User: The target is a pentapeptide repeat-containing protein from Actinomycetota.

Target sequence: MTTDVTGRRFAGEDWYARELVGERFVDCELVDVDLTEATITDCAFEGTRFRNVRLNAARLERTRLTGCTFEGSSFFDATLVGCKLTGSELVGCTLLPLTVEGGDWSYVSLRQADLRRLELTEVNLEEADLTEADLTGAAIHSCRMARAVLRGVVMRGASLVGSDLAGIQLAEVDLRGVTIDLAQAALVAESLGATVV

Starting nanobody, numbered sequentially: EVQLAESGGGLVEPGGSLRLSCAASGRTSSILRMGWGRQAPGKQRELVATISSFGNTNYVDSVKGRFTISRDNAKNTVYLQMNSLKPEDTAVYYCNALYLTSSGDREDSWGQGTQVTVSS

Modelled complex:
Amino acid sequence: MTTDVTGRRFAGEDWYARELVGERFVDCELVDVDLTEATITDCAFEGTRFRNVRLNAARLERTRLTGCTFEGSSFFDATLVGCKLTGSELVGCTLLPLTVEGGDWSYVSLRQADLRRLELTEVNLEEADLTEADLTGAAIHSCRMARAVLRGVVMRGASLVGSDLAGIQLAEVDLRGVTIDLAQAALVAESLGATVV
Amino acid sequence: EVQLAESGGGLVEPGGSLRLSCAASGRTSSILRMGWGRQAPGKQRELVATISSFGNTNYVDSVKGRFTISRDNAKNTVYLQMNSLKPEDTAVYYCNALYLTSSGDREDSWGQGTQVTVSS
Repeated sequence: MTTDVTGRRFAGEDWYARELVGERFVDCELVDVDLTEATITDCAFEGTRFRNVRLNAARLERTRLTGCTFEGSSFFDATLVGCKLTGSELVGCTLLPLTVEGGDWSYVSLRQADLRRLELTEVNLEEADLTEADLTGAAIHSCRMARAVLRGVVMRGASLVGSDLAGIQLAEVDLRGVTIDLAQAALVAESLGATVV
Repeated sequence: EVQLAESGGGLVEPGGSLRLSCAASGRTSSILRMGWGRQAPGKQRELVATISSFGNTNYVDSVKGRFTISRDNAKNTVYLQMNSLKPEDTAVYYCNALYLTSSGDREDSWGQGTQVTVSS
């Protein structure tokens, strides 16, 4: 039995260590909510705003956070397993350290985010906006990143091995100190006007 | 469910300009990206320009530098400014939106199309 919570505002609530299973929040707003050490499984948050929400050490599994906005919120030491963040925007959020296992982050906005040393493997980042994000030392391996925006990104020491970079404007990206594979090198050459056979 | 209505097509001489507009209605808050596709006679429809809900634009090579996509979020409207038009741009132009369904799936919506004819 799934009960939708629609258009609700939750302010200043203490949801410390709360266990949420199969809940659906649509067009809601969470303001100053403490979800520290929460366990969130098979839930959906759609079109929902999270303002100054703490998800410190929270575990989210198979949970949709689609079309959401996170402002000034913290994912410090959180774990995200198979989560869908499609279309969400994260502004001024604390995102490190963060454990991520798979998931769909397509169309996500992480503009100016601090993602240093973040490890992402097999995550869908298609059309993600990483404008001016700091990916220093990050490992982004085997991710789908077609048409992601990397304008102004800092990636010294990062590795992109195995990730799909098709459609990224790679000529605009500073790749010094970045590890790429041979297929990716071909795309870089093409971005500079070469034809690769 | 997102509905799209295009306008602004017409007949223009080579080198001329047109501005297409597309108004979205329905569940517009669920839109991830809007764009324009075109279909010339005997060819498959192709997306030529897109703009994400965060303002990021993408263009196919054949229109880069000539077409500019923009949006007015307050009116849920996207525009395509088409400059330096060539006979090869003749097609039916369709507005497109990629949006999230209530089940969290991604779906495309397409308008009915507006004819652009560049006479040689």

All structures and effects on binding here come from computation, not measurement.

Is L100P with R106M in the nanobody's CDR3 favourable for binding?

Advisor: No, it is predicted to be highly unfavourable, with no reliable pose. Originally, L100 rests against target T66 and T86, while R106 forms a salt bridge with target D104 and a hydrogen bond with target S106. Proline restricts the backbone and methionine removes the charge, so either could be responsible.

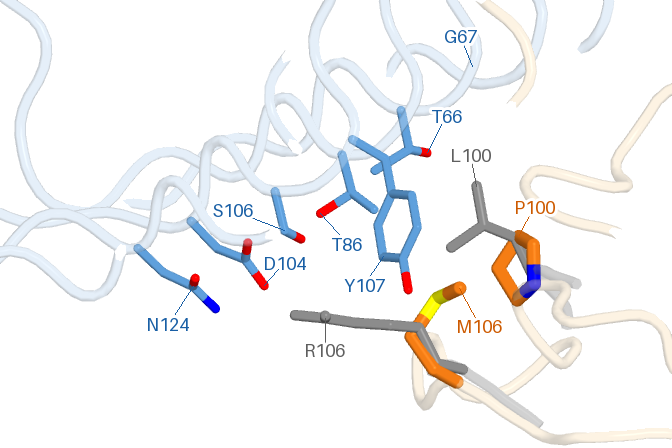
L100P and R106M overlaid on the earlier pose near target T66, T86, D104 and S106, with old side chains gray, new ones orange and target residues blue. Here and below, any dashes link polar atoms that lie close in one sampled model; the text counts only contacts that most of the models share.

User: Does N58S with L100N give the target a stronger partner than the baseline?

Advisor: No, a far weaker one is predicted, again without a dependable pose. Binder N58, in CDR2, has no lasting contact to lose. That casts suspicion on L100N, which puts a polar amide where leucine covers the target's threonines.

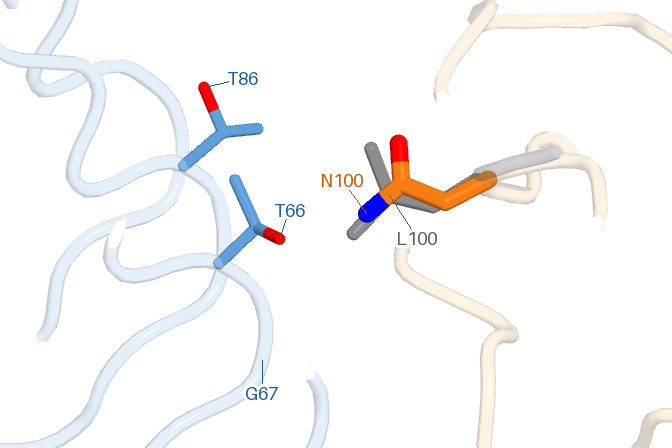
L100N overlaid on the earlier pose near target T66 and T86.

User: Should the N56L, R106Y mutant bind worse than the baseline?

Advisor: Yes, the prediction is much worse, and its placement is uncertain. In CDR2, N56 hydrogen-bonds to target D129 and touches target V149. Leucine cannot make that bond, and tyrosine cannot replace R106's salt bridge, so both target aspartates may lose partners.

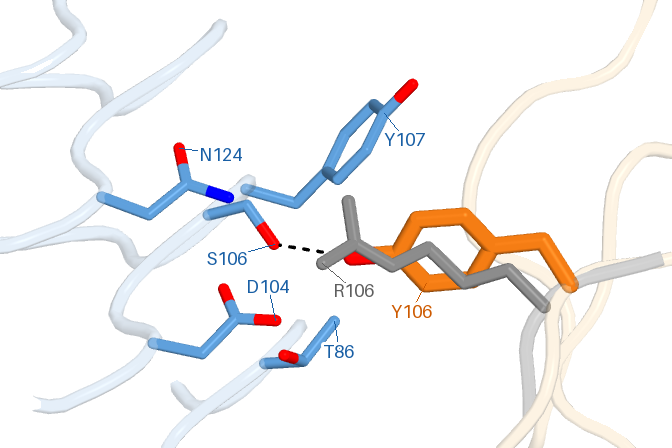
R106Y beside target D104, S106 and Y107.

User: Does N58H alone improve, impair or maintain binding?

Advisor: It is predicted to improve binding greatly, and becomes the baseline. Where asparagine finds no consistent partner, histidine lies against target R147. Its flat ring probably suits arginine's flat guanidinium group, extending the CDR2 interface.

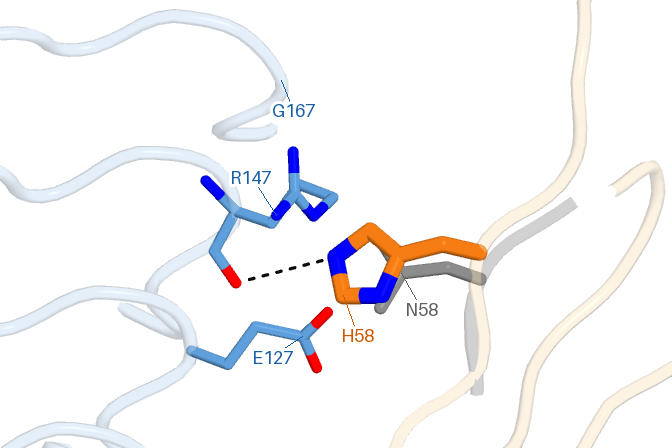
N58H beside target E127, R147 and G167.

User: Does the L32S, L100I mutant retain less affinity than this baseline?

Advisor: Yes, far less is predicted, and no convincing pose emerges. L32, in CDR1, sits against target T86 and Y107, a surface serine may be too small and polar to cover. Isoleucine keeps position 100 hydrophobic but branches closer to the backbone. Their effects cannot be separated.

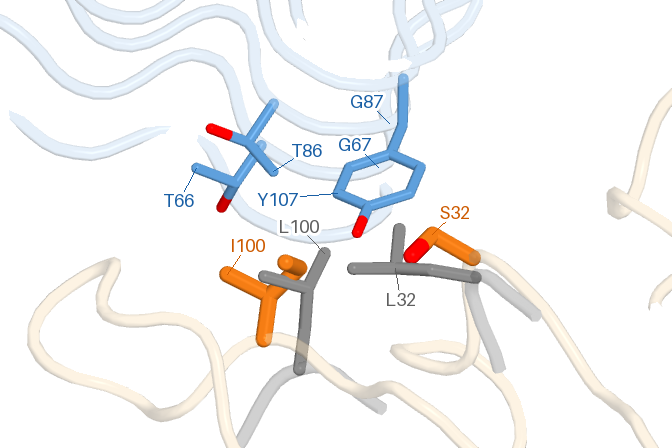
L32S and L100I near target T66, T86 and Y107.

User: Is S52A with R106I a favourable change?

Advisor: No, the prediction is strongly unfavourable. Neither serine nor alanine at CDR2 position 52 holds a contact. I106 still touches target T86 but loses arginine's bonds to target D104 and S106, plausibly the main cost. Binder L32 and L100 also leave T86, and a new salt bridge from binder R33 to target E127 does not compensate.

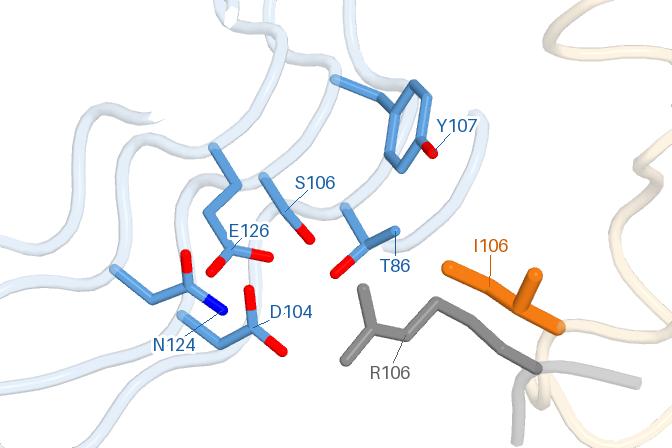
R106I beside target T86, D104 and S106.

User: Does H58D with S103Y make a stronger partner?

Advisor: No, a weaker one is predicted. Aspartate only grazes target R147 despite their opposite charges, so losing histidine's packing may be the problem. In CDR3, Y103 keeps serine's backbone hydrogen bond to target R64 and adds contact with target R24. Binder R27 also pairs with target D27, yet these gains fall short.

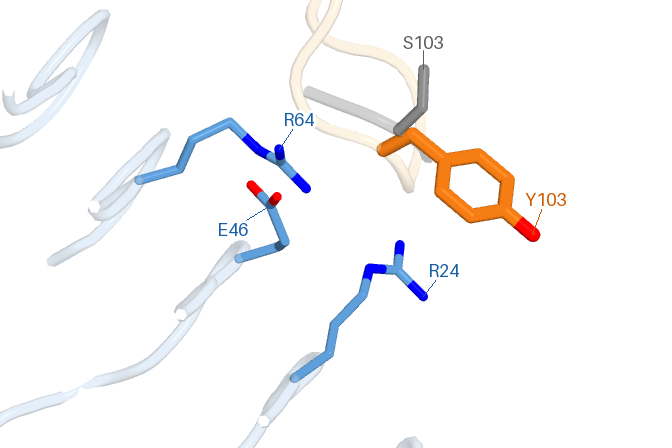
S103Y beside target R24, E46 and R64.

User: Should S102T bind worse than the baseline?

Advisor: No, it is expected to bind about equally, so the baseline stays. Both residues at this CDR3 position hydrogen-bond to target R24 through the backbone, which probably explains why an extra methyl group matters little.

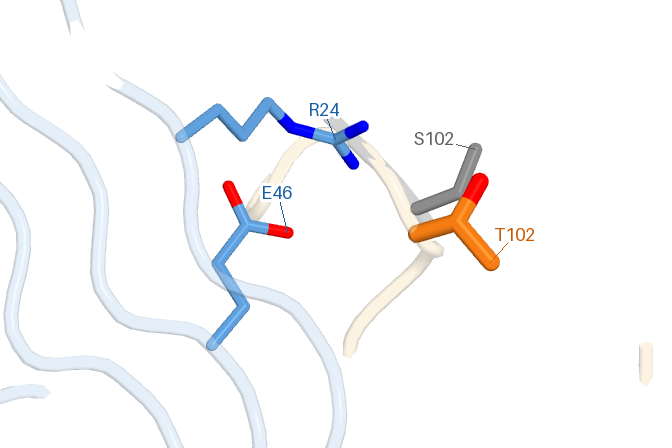
S102T beside target R24 and E46.

User: What is your estimate for G104E: improved, impaired or maintained binding?

Advisor: Binding is predicted to be impaired. Glutamate keeps glycine's backbone hydrogen bond to target K84 but forms no salt bridge, and binder S102 loses its bond to target R24. Glycine's flexibility may help this stretch of CDR3 settle.

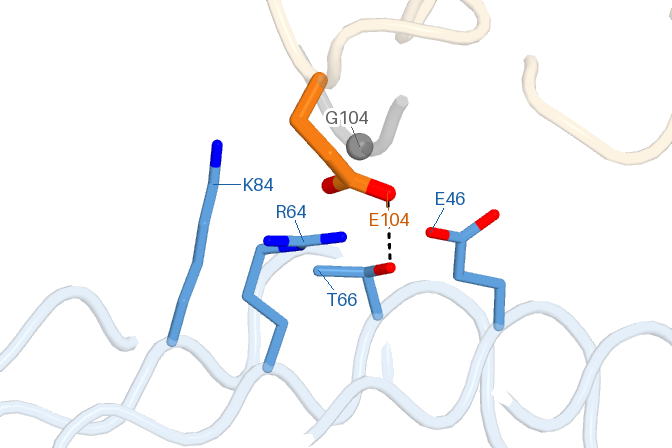
G104E beside target E46, R64, T66 and K84.

User: Does the F54M, D105G mutant retain less affinity?

Advisor: No, predicted affinity is about the same, and neither change is kept. In CDR2, F54 contacts target E89 and S109, with a backbone hydrogen bond to target R111. Methionine keeps S109 and leans against R111, losing that bond and E89, perhaps a roughly even trade. In CDR3, both D105 and its glycine replacement only brush target K84.

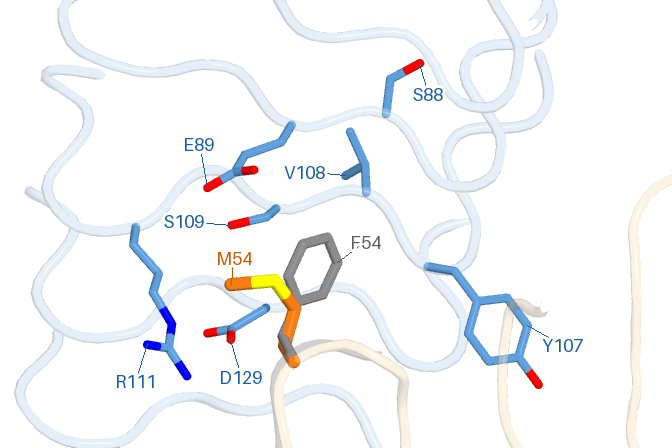
F54M beside target E89, S109 and R111.

User: Is H58Y with R106L favourable?

Advisor: No, it is predicted to be unfavourable. Tyrosine loses histidine's contact with target R147, suggesting that not every ring fits. L106 nestles against target T86 and Y107 but gives up the bonds to target D104 and S106. Elsewhere, binder L32 shifts from target T86 to G87, and binder R33 and N56 gain bonds to target E127 and R151, respectively, without making up the difference.

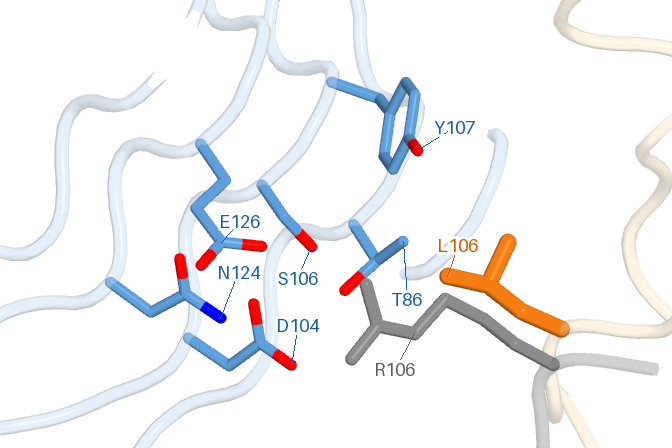
R106L beside target T86, D104, S106 and Y107.

User: Does S52T with F54W give the target a stronger partner?

Advisor: Yes, a stronger one is predicted, and both changes enter the baseline. T52 reaches target Y107, which serine does not. W54 keeps phenylalanine's contacts, spreads onto target S88 and D129, and hydrogen-bonds to Y107's backbone, something its ring NH allows. Binder R33 also engages target Y107 and E127. Fuller coverage probably helps, though neither change is tested alone.

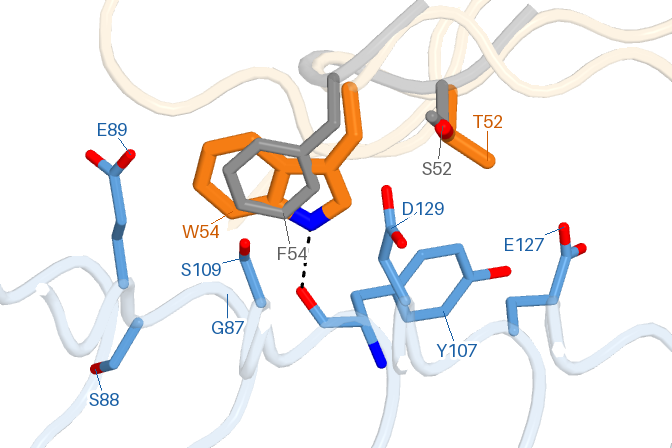
S52T and F54W beside target S88, E89, Y107, S109 and D129.

User: Should S53I with R106K bind worse than that baseline?

Advisor: No, it is expected to bind better, and both changes are carried forward. In the preceding baseline, R106 keeps only its hydrogen bond to target S106. Lysine preserves that bond and restores the target D104 salt bridge and T86 contact, while binder D105 pairs with target K84. CDR2's I53 merely skims target G87, where serine has no regular contact. Lysine looks the likelier contributor, but that is an inference.

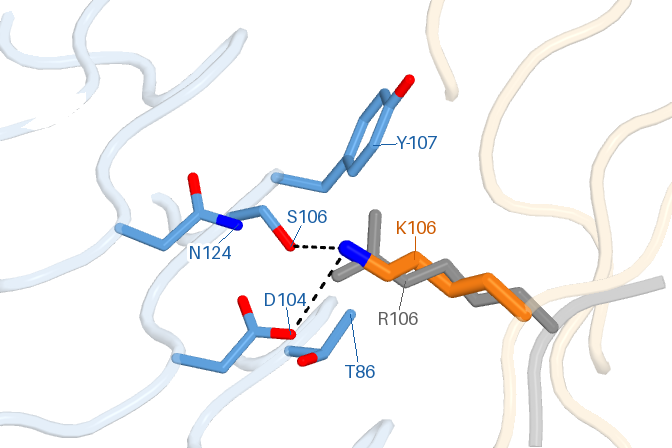
R106K beside target T86, D104 and S106.

User: Does R33L with N56H improve, impair or maintain binding?

Advisor: It likely impairs binding, according to the prediction. In CDR1, leucine still touches target Y107 and removes a positive charge near target R147, but sacrifices arginine's hydrogen bond to Y107 and salt bridge to target E127. H56 keeps asparagine's contacts with target D129 and V149 and adds packing on D129. Binder T52, W54 and K106 each lose an interaction too, so the cost may be spread out.

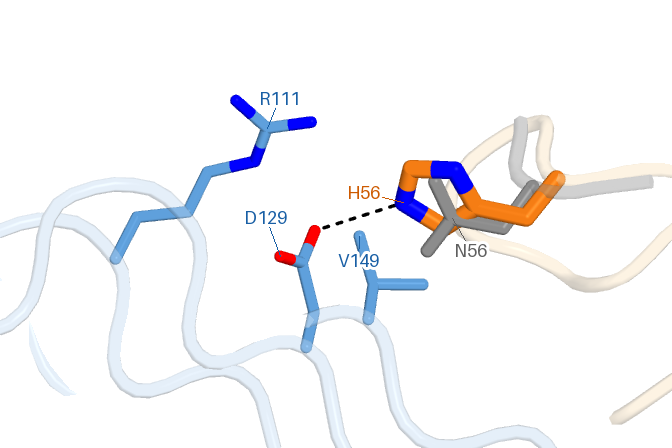
N56H beside target R111, D129 and V149.

User: Does the R33D, L98F mutant retain less affinity?

Advisor: Yes, much less is predicted, with no trustworthy pose. Aspartate would put a negative charge where R33 pairs with target E127. Phenylalanine adds bulk where CDR3's L98 meets target Y107. Repulsion, crowding or both could explain the result.

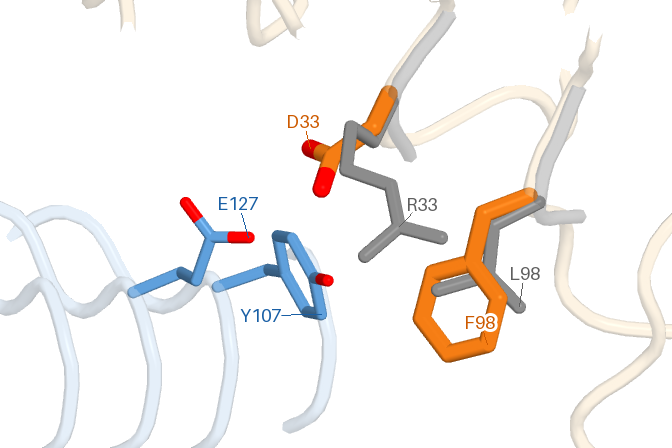
R33D and L98F overlaid on the earlier pose near target Y107 and E127.

User: Which design is best overall?

Advisor: The one carrying S52T, S53I, F54W, N58H and R106K. It has a confidently modelled interface and is predicted to bind far better than the starting nanobody.

Its sequence is: EVQLAESGGGLVEPGGSLRLSCAASGRTSSILRMGWGRQAPGKQRELVATITIWGNTHYVDSVKGRFTISRDNAKNTVYLQMNSLKPEDTAVYYCNALYLTSSGDKEDSWGQGTQVTVSS

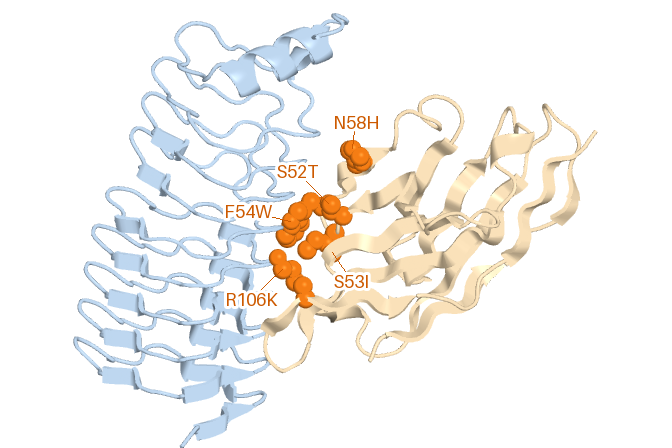
The final complex, with the target pale blue, the binder pale orange and changed side chains as orange spheres.

User: What does this target want from a binder?

Advisor: The predictions favour close coverage of target T66, T86 and Y107, supplied by binder leucines 32, 98 and 100 and threonine 52. In CDR2, they favour tryptophan at 54 across target S88, E89 and S109, a hydrogen-bonding side chain at 56 for target D129, and histidine at 58 against target R147, the clearest single gain.

They also favour positive side chains at binder 33 and 106, facing target E127 and D104. Binder 102 to 104 hold target R24, R64 and K84 through backbone bonds, with serine or threonine acceptable at 102 and glycine preferred over glutamate at 104. Binder D105 adds a salt bridge to K84.

They argue against removing those positive charges, replacing the leucines, or putting aspartate or tyrosine at 58, although each of these warnings comes from mutants with paired changes.